Client: The target is a Rieske (2Fe-2S) protein from Cellvibrionaceae, with this sequence: MFHPLEKLHLLHEGYKRAFKVGHLHLLLIQSEGRTFLIENRCPHMDSPLGNGSVRQDIIRCPKHGIEFNLLTGKGSAPGCLAPLKIFTPAYEGNLIGIVL

The starting minibinder is: QSLRELLDEMYRKQFRLMERLERRAEEEEDEEELEEFDEEVLREVDRLFEDFSEMIKKLPPEDRPIAYLFIRIMARIMARFLHLLRQRRRRRQ

Modelled complex:
């Protein structure tokens, strides 16, 4: 089932907004020509990522500065840190969203 | 009527709107007028994409996937345009 999140004409470079779909906490990001849809939860301490800085394919958690690759979910911290959950955006007309 | 003609029409509609918005933005200098302008811009752009969606419904189903991809591209162009337009006005303030 398609769940719309945003209108594509509003998805400007630097866009970053949080959404909730059921129990999922999502963060939609448009950065440097790329669109990312991730879980809005840092795997390290479960803090929100909405205020994190985004540069290229990296988001930096605001709490502890751990960086995650937005393409792979892999974090920069050593050890057994779970990866950031990455979702594939879906599209319907001029809408971007998620299929669940 | 044809996929090509429909895509050309969408392109022309969007380009004409963008030209009008750019001219109006050059005329607006007051902060209060800027907020009203932003609201009008969003309404006009929303209407444009509603029109695109309706135009696609007139196509055979086999042509619609390409038309949706085109709308996605046009929306990206519009997003960049709107963002640039807002940035230019901020610098003048």

Consultant: Every structure and outcome here comes from a predictive model, and none is a measurement of binding.

Client: The first trial is R80E. What happens?

Consultant: It is predicted to improve binding. Arg80, in the binder's third helix, has no lasting contact with the target. Glu80 rests against the target's loop residue Glu13 and hydrogen-bonds to its backbone, which may outweigh the cost of bringing negative charges together. Nearby, the binder's Ala79 gains contact with the target's His12, while the binder's His83 loses its hydrogen bond to that histidine. The variant becomes the working design.

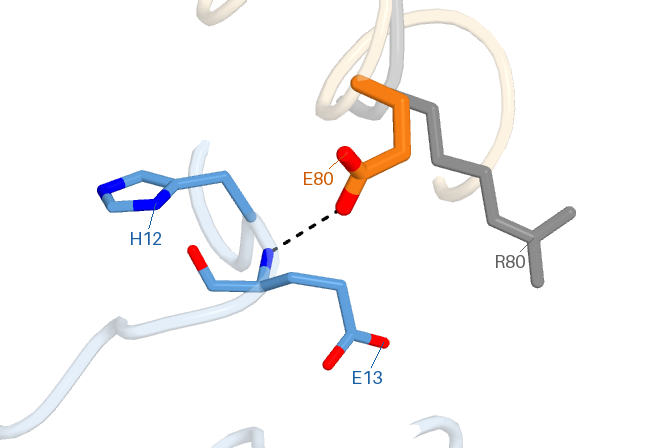
R80E beside the target's His12 and Glu13, with the old side chain in gray, the new one in orange and target residues in blue. Each close-up shows one of several predicted models, with close polar atoms joined by dashes; the text counts only contacts that most of the models share.

Client: What about R20E/R47P?

Consultant: Computed binding goes up, and both mutations join the working design. Position 20 is in the binder's first helix and position 47 in its second. Neither engages the target before or after, so the contacts don't explain the gain, and neither mutation can be credited alone.

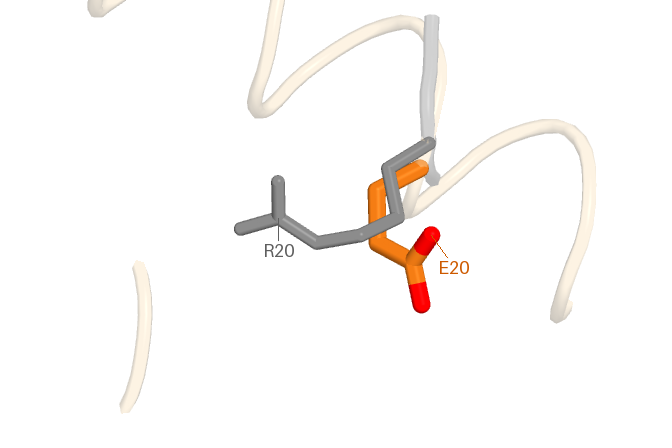
R20E, with no target residue near enough to be drawn.

Client: How does L42T/E80M fare?

Consultant: The modelled interaction gets much weaker, so the pair is dropped. In the binder's second helix, Leu42 grazes the target's Leu10, and Thr42 keeps no steady contact. Met80 gives up Glu80's contacts with the target's His12 and Glu13, including the backbone hydrogen bond, which methionine is poorly suited to make. The binder's Ala79 also loses the target's Leu10. Losing the hydrogen bond is a plausible cause, but either mutation could contribute.

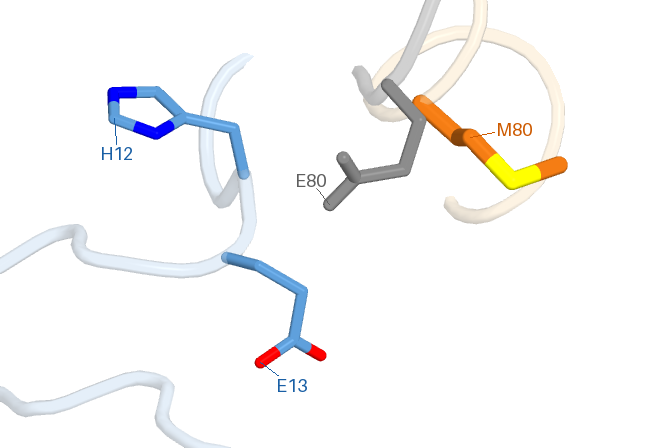
E80M with the target's His12 and Glu13.

Client: What does R91A do?

Consultant: Computed binding stays about level. Position 91 lies near the end of the binder's third helix, where neither arginine nor alanine holds on to the target. The working design keeps Arg91.

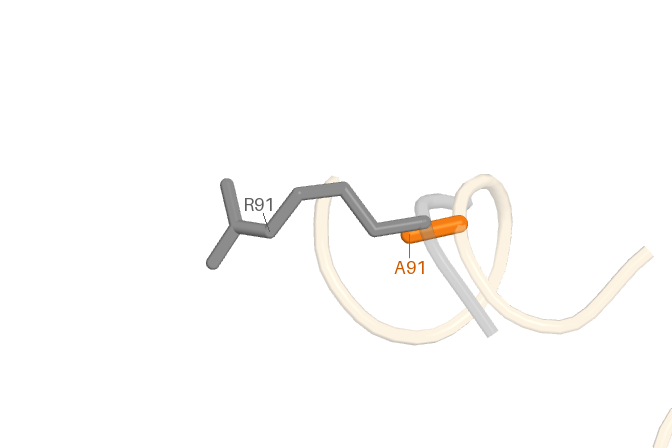
R91A, with no target residue within drawing range.

Client: And A75S?

Consultant: It is about equal by the score and is not adopted. In the binder's third helix, Ala75 sits against the target's Leu8 and His9, and Ser75 does the same. Serine is only a little larger, so the space apparently accommodates its hydroxyl without rewarding it.

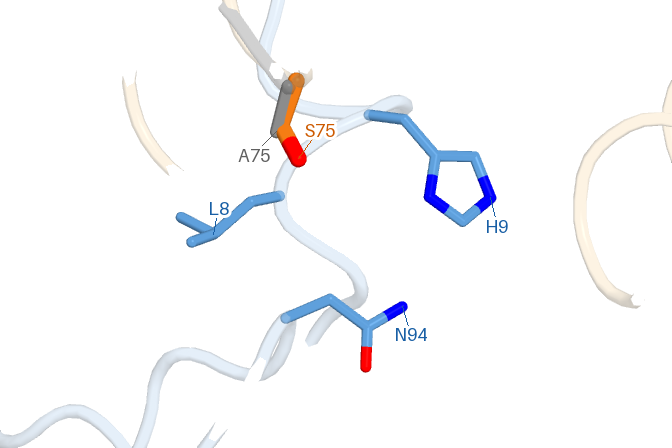
A75S among the target's Leu8, His9 and Asn94.

Client: What comes of D46N?

Consultant: The modelled interaction is essentially unchanged. Asp46, in the binder's second helix, lies against the target's Lys7, forms a salt bridge with it and hydrogen-bonds to the target's His9. Neutral Asn46 loses the salt bridge but keeps the rest, suggesting that shape and hydrogen bonding matter more here than charge. Asp46 stays.

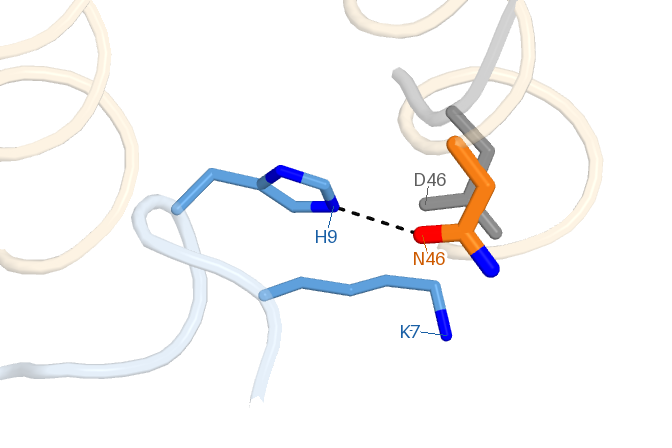
D46N next to the target's Lys7 and His9.

Client: How about F49D/A79H?

Consultant: That is predicted to destabilize the complex severely, and it is discarded. The binder's Phe49, in the second helix, normally covers the target's His9 and Asn94, while the binder's Ala79 nestles against the target's stretch from His9 to His12. The variant cannot be placed reliably on the target, so its new contacts are unknown. Replacing an aromatic ring with a charge could hurt, as could putting a ring where a methyl group fits, but this trial cannot separate them.

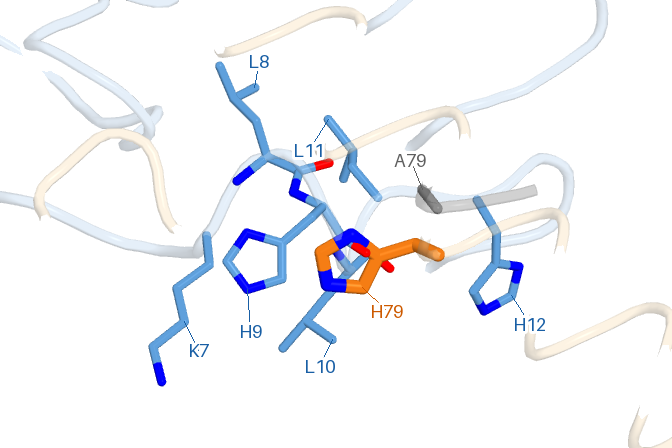
A79H, laid onto the earlier design's pose, with the target's Lys7 through His12.

Client: What is the result of H83L?

Consultant: Predicted binding hardly moves, and His83 is retained. Histidine and leucine both lean on the target's His12 from the binder's third helix. The hydrogen bond there is already absent from the working design, so a nonpolar side chain of similar bulk seems to serve equally well.

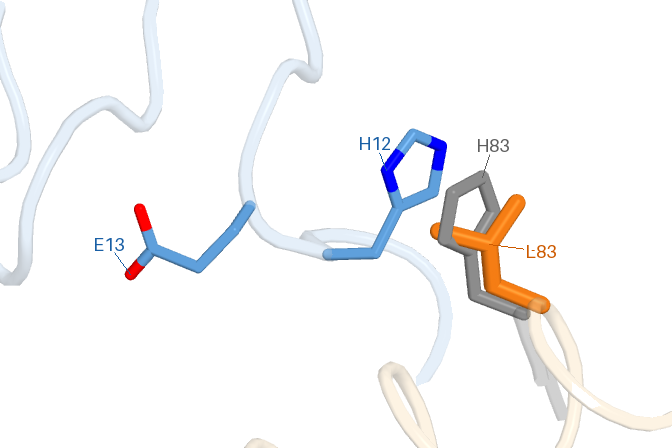
H83L near the target's His12 and Glu13.

Client: And D46E/H83Q?

Consultant: This variant is far inferior by the score and is set aside. The binder's Asp46 engages the target's Lys7 and His9, and the binder's His83 meets the target's His12, but after the mutations the model finds no dependable arrangement of the complex. Glutamate keeps the charge yet reaches farther, which might upset the bond to His9. Glutamine may also be responsible, since neither mutation is tried alone.

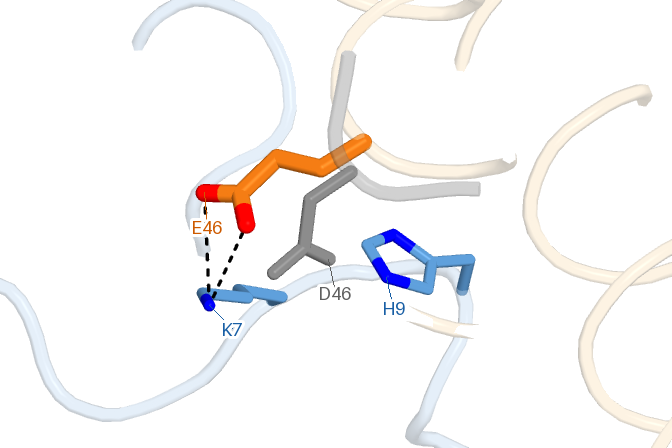
D46E with the target's Lys7 and His9.

Client: What happens with A75L?

Consultant: Computed binding goes down, so Ala75 remains. The binder's Leu75 still meets the target's Leu8 and His9, and also reaches its Asn94. With serine tolerated and leucine penalized, the likely explanation is limited room. An added contact need not mean a better fit.

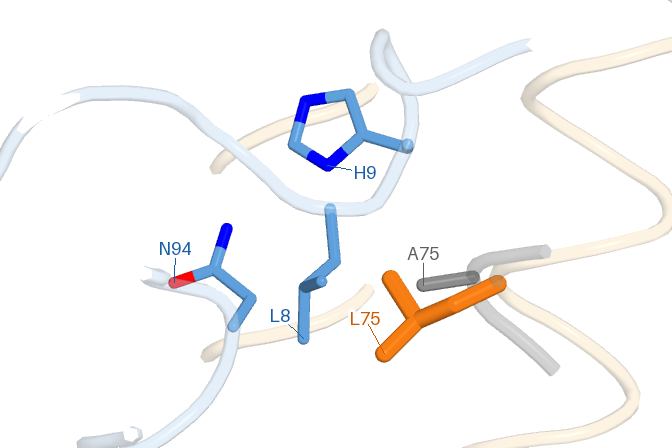
A75L with the target's Leu8, His9 and Asn94.

Client: And with A79L?

Consultant: It is predicted to impair binding and is not kept. The binder's Leu79 retains the target's His9, Leu11 and His12 but loses Leu10. Elsewhere, the binder's Ala75 and Met78 come off the target's His9, and its Phe49 comes off the target's Asn94. In exchange, the binder's Glu50 hydrogen-bonds to Asn94, its Ser53 touches that same residue, and its Tyr68 reaches the target's Glu92. The larger side chain seems to shift the binder into a poorer fit around His9.

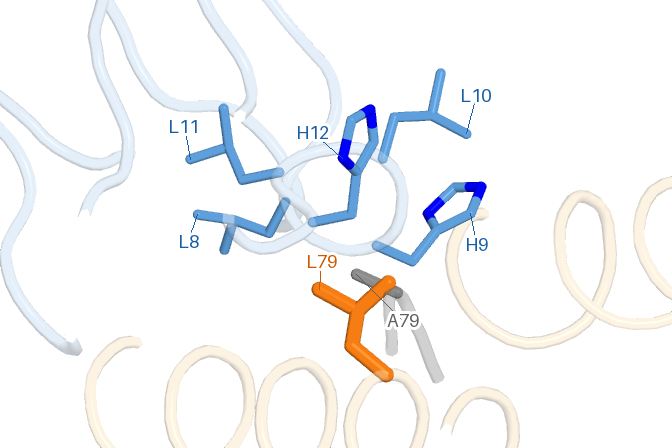
A79L against the target's Leu8 through His12.

Client: What does M78Q give?

Consultant: The modelled interaction gets weaker, and the working design keeps Met78. Both side chains reach from the binder's third helix to the target's His9, so the contacts alone don't explain it. Methionine's nonpolar surface probably suits the histidine ring better than an amide, which is costly to shield from water.

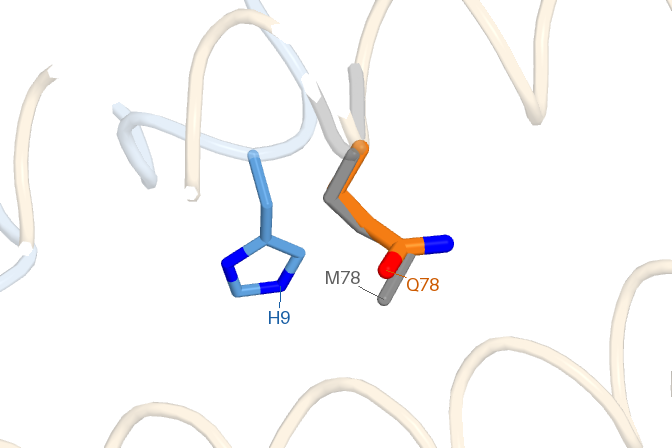
M78Q beside the target's His9.

Client: How does L82S do?

Consultant: It is inferior by the score and goes no further. Leu82, in the binder's third helix, only brushes the target's His9, and Ser82 loses even that. The binder's Glu80 also loses contact with the target's His12 and is no longer close to the charge of its Glu13. Leucine may therefore help hold this part of the helix in position.

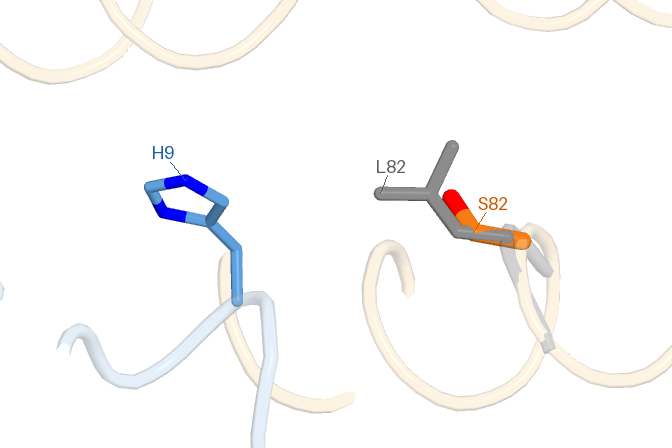
L82S with the target's His9.

Client: And L82G?

Consultant: Computed binding drops sharply, so Leu82 stays. As with serine, the binder's light touch on the target's His9 disappears, and its Glu80 undergoes the same changes. The contacts don't account for the larger penalty, but glycine removes the side chain entirely and tends to loosen helices, which could compound the loss.

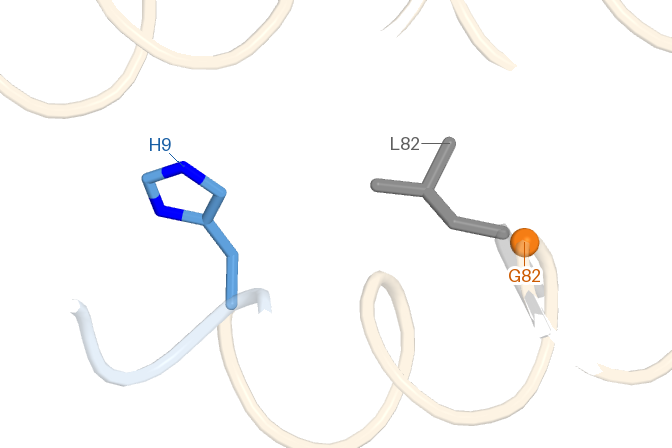
L82G with the target's His9.

Client: What about F49Q?

Consultant: It is predicted to destabilize the complex and is not carried forward. The binder's Gln49 still reaches the target's His9 and Asn94, as Phe49 does. A flexible, polar side chain is probably a poorer partner for them than a broad aromatic face.

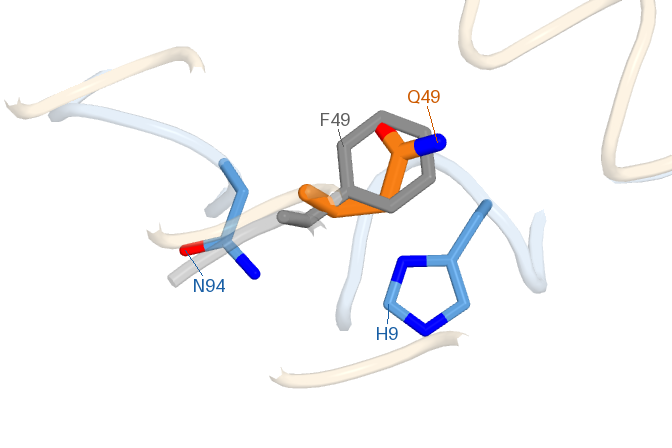
F49Q with the target's His9 and Asn94.

Client: And F49S?

Consultant: The modelled interaction becomes far weaker, and Phe49 is retained. With serine replacing the ring that covers the target's His9 and Asn94, the binder has no reliable predicted position. Glutamine preserves some reach and costs less, so both size and nonpolar character seem to count. This also suggests that losing the ring could be enough to explain F49D/A79H.

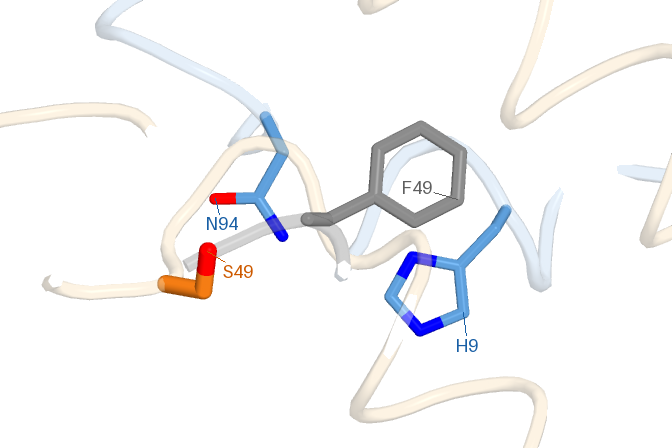
F49S, laid onto the earlier design's pose, with the target's His9 and Asn94.

Client: What does Y68Q do?

Consultant: It is predicted to stabilize the complex, and it enters the working design. Tyr68, in the binder's third helix, touches only the target's Gly93. Gln68 lies along the target's Tyr91, Glu92 and Gly93 and hydrogen-bonds to the Gly93 backbone. The binder's Ser53 now meets Gly93 too and hydrogen-bonds to the target's Asn94, while the binder's Arg76 bonds to the backbone of the target's Leu11. A slimmer, polar side chain plausibly lets the binder settle against this turn, where glycine leaves the backbone accessible.

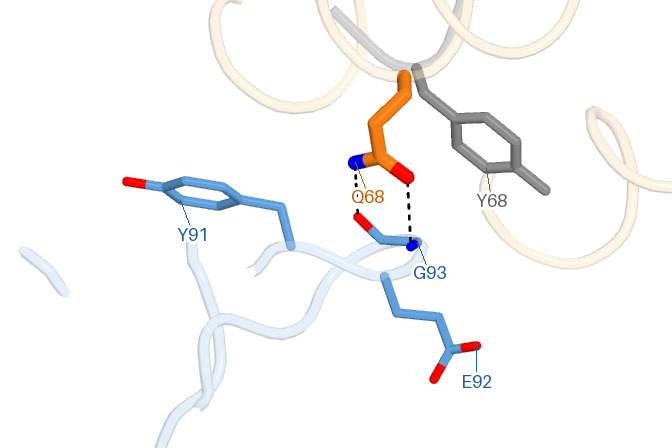
Y68Q with the target's Tyr91, Glu92 and Gly93.

Client: Which design comes out best overall?

Consultant: The one carrying R20E/R47P/Y68Q/R80E. It is far superior to the start by the score, and its interface is predicted with confidence. Its sequence is: QSLRELLDEMYRKQFRLMEELERRAEEEEDEEELEEFDEEVLREVDPLFEDFSEMIKKLPPEDRPIAQLFIRIMARIMAEFLHLLRQRRRRRQ

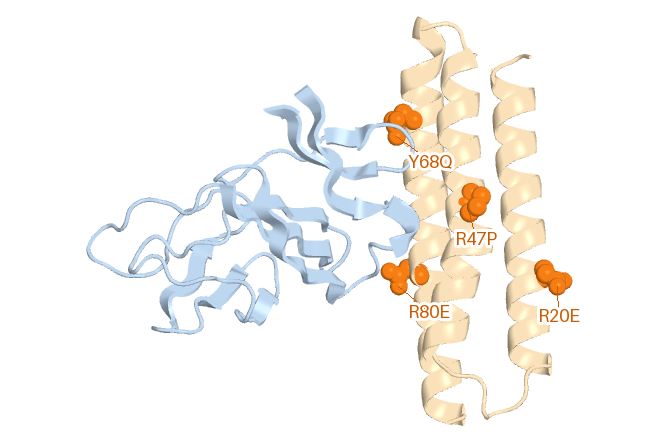
The whole final complex, with the target in pale blue, the binder in pale orange and side chains that differ from the start as orange spheres.

Client: So what does this target want from a binder?

Consultant: The predictions favor a close, largely nonpolar fit around the target's His9, supplied by the binder's second and third helices. On the binder, that means an aromatic ring at 49, a nonpolar side chain such as methionine at 78, and leucine supporting them at 82. Positions 75 and 79 do well with small residues: alanine or serine at 75, and alanine at 79. At 46, aspartate or asparagine provides the hydrogen bond to His9. At 83, histidine or leucine can meet the target's His12.

On either side, the predictions favor polar side chains that reach the target's backbone, with the binder's Glu80 at the target's Glu13 and its Gln68 at the target's Gly93. The binder's Val45, Ser53, Arg72 and Arg76 also contribute contacts, including a salt bridge from Arg76 to Glu13, though no trial varies them. The binder's Glu20 and Pro47 help as a pair for reasons the contacts leave open.

The predictions disfavor leucine's bulk at binder positions 75 and 79, polar replacements at 49 and 78, and serine or glycine at 82. They also argue against L42T/E80M, F49D/A79H and D46E/H83Q, without settling each mutation's share.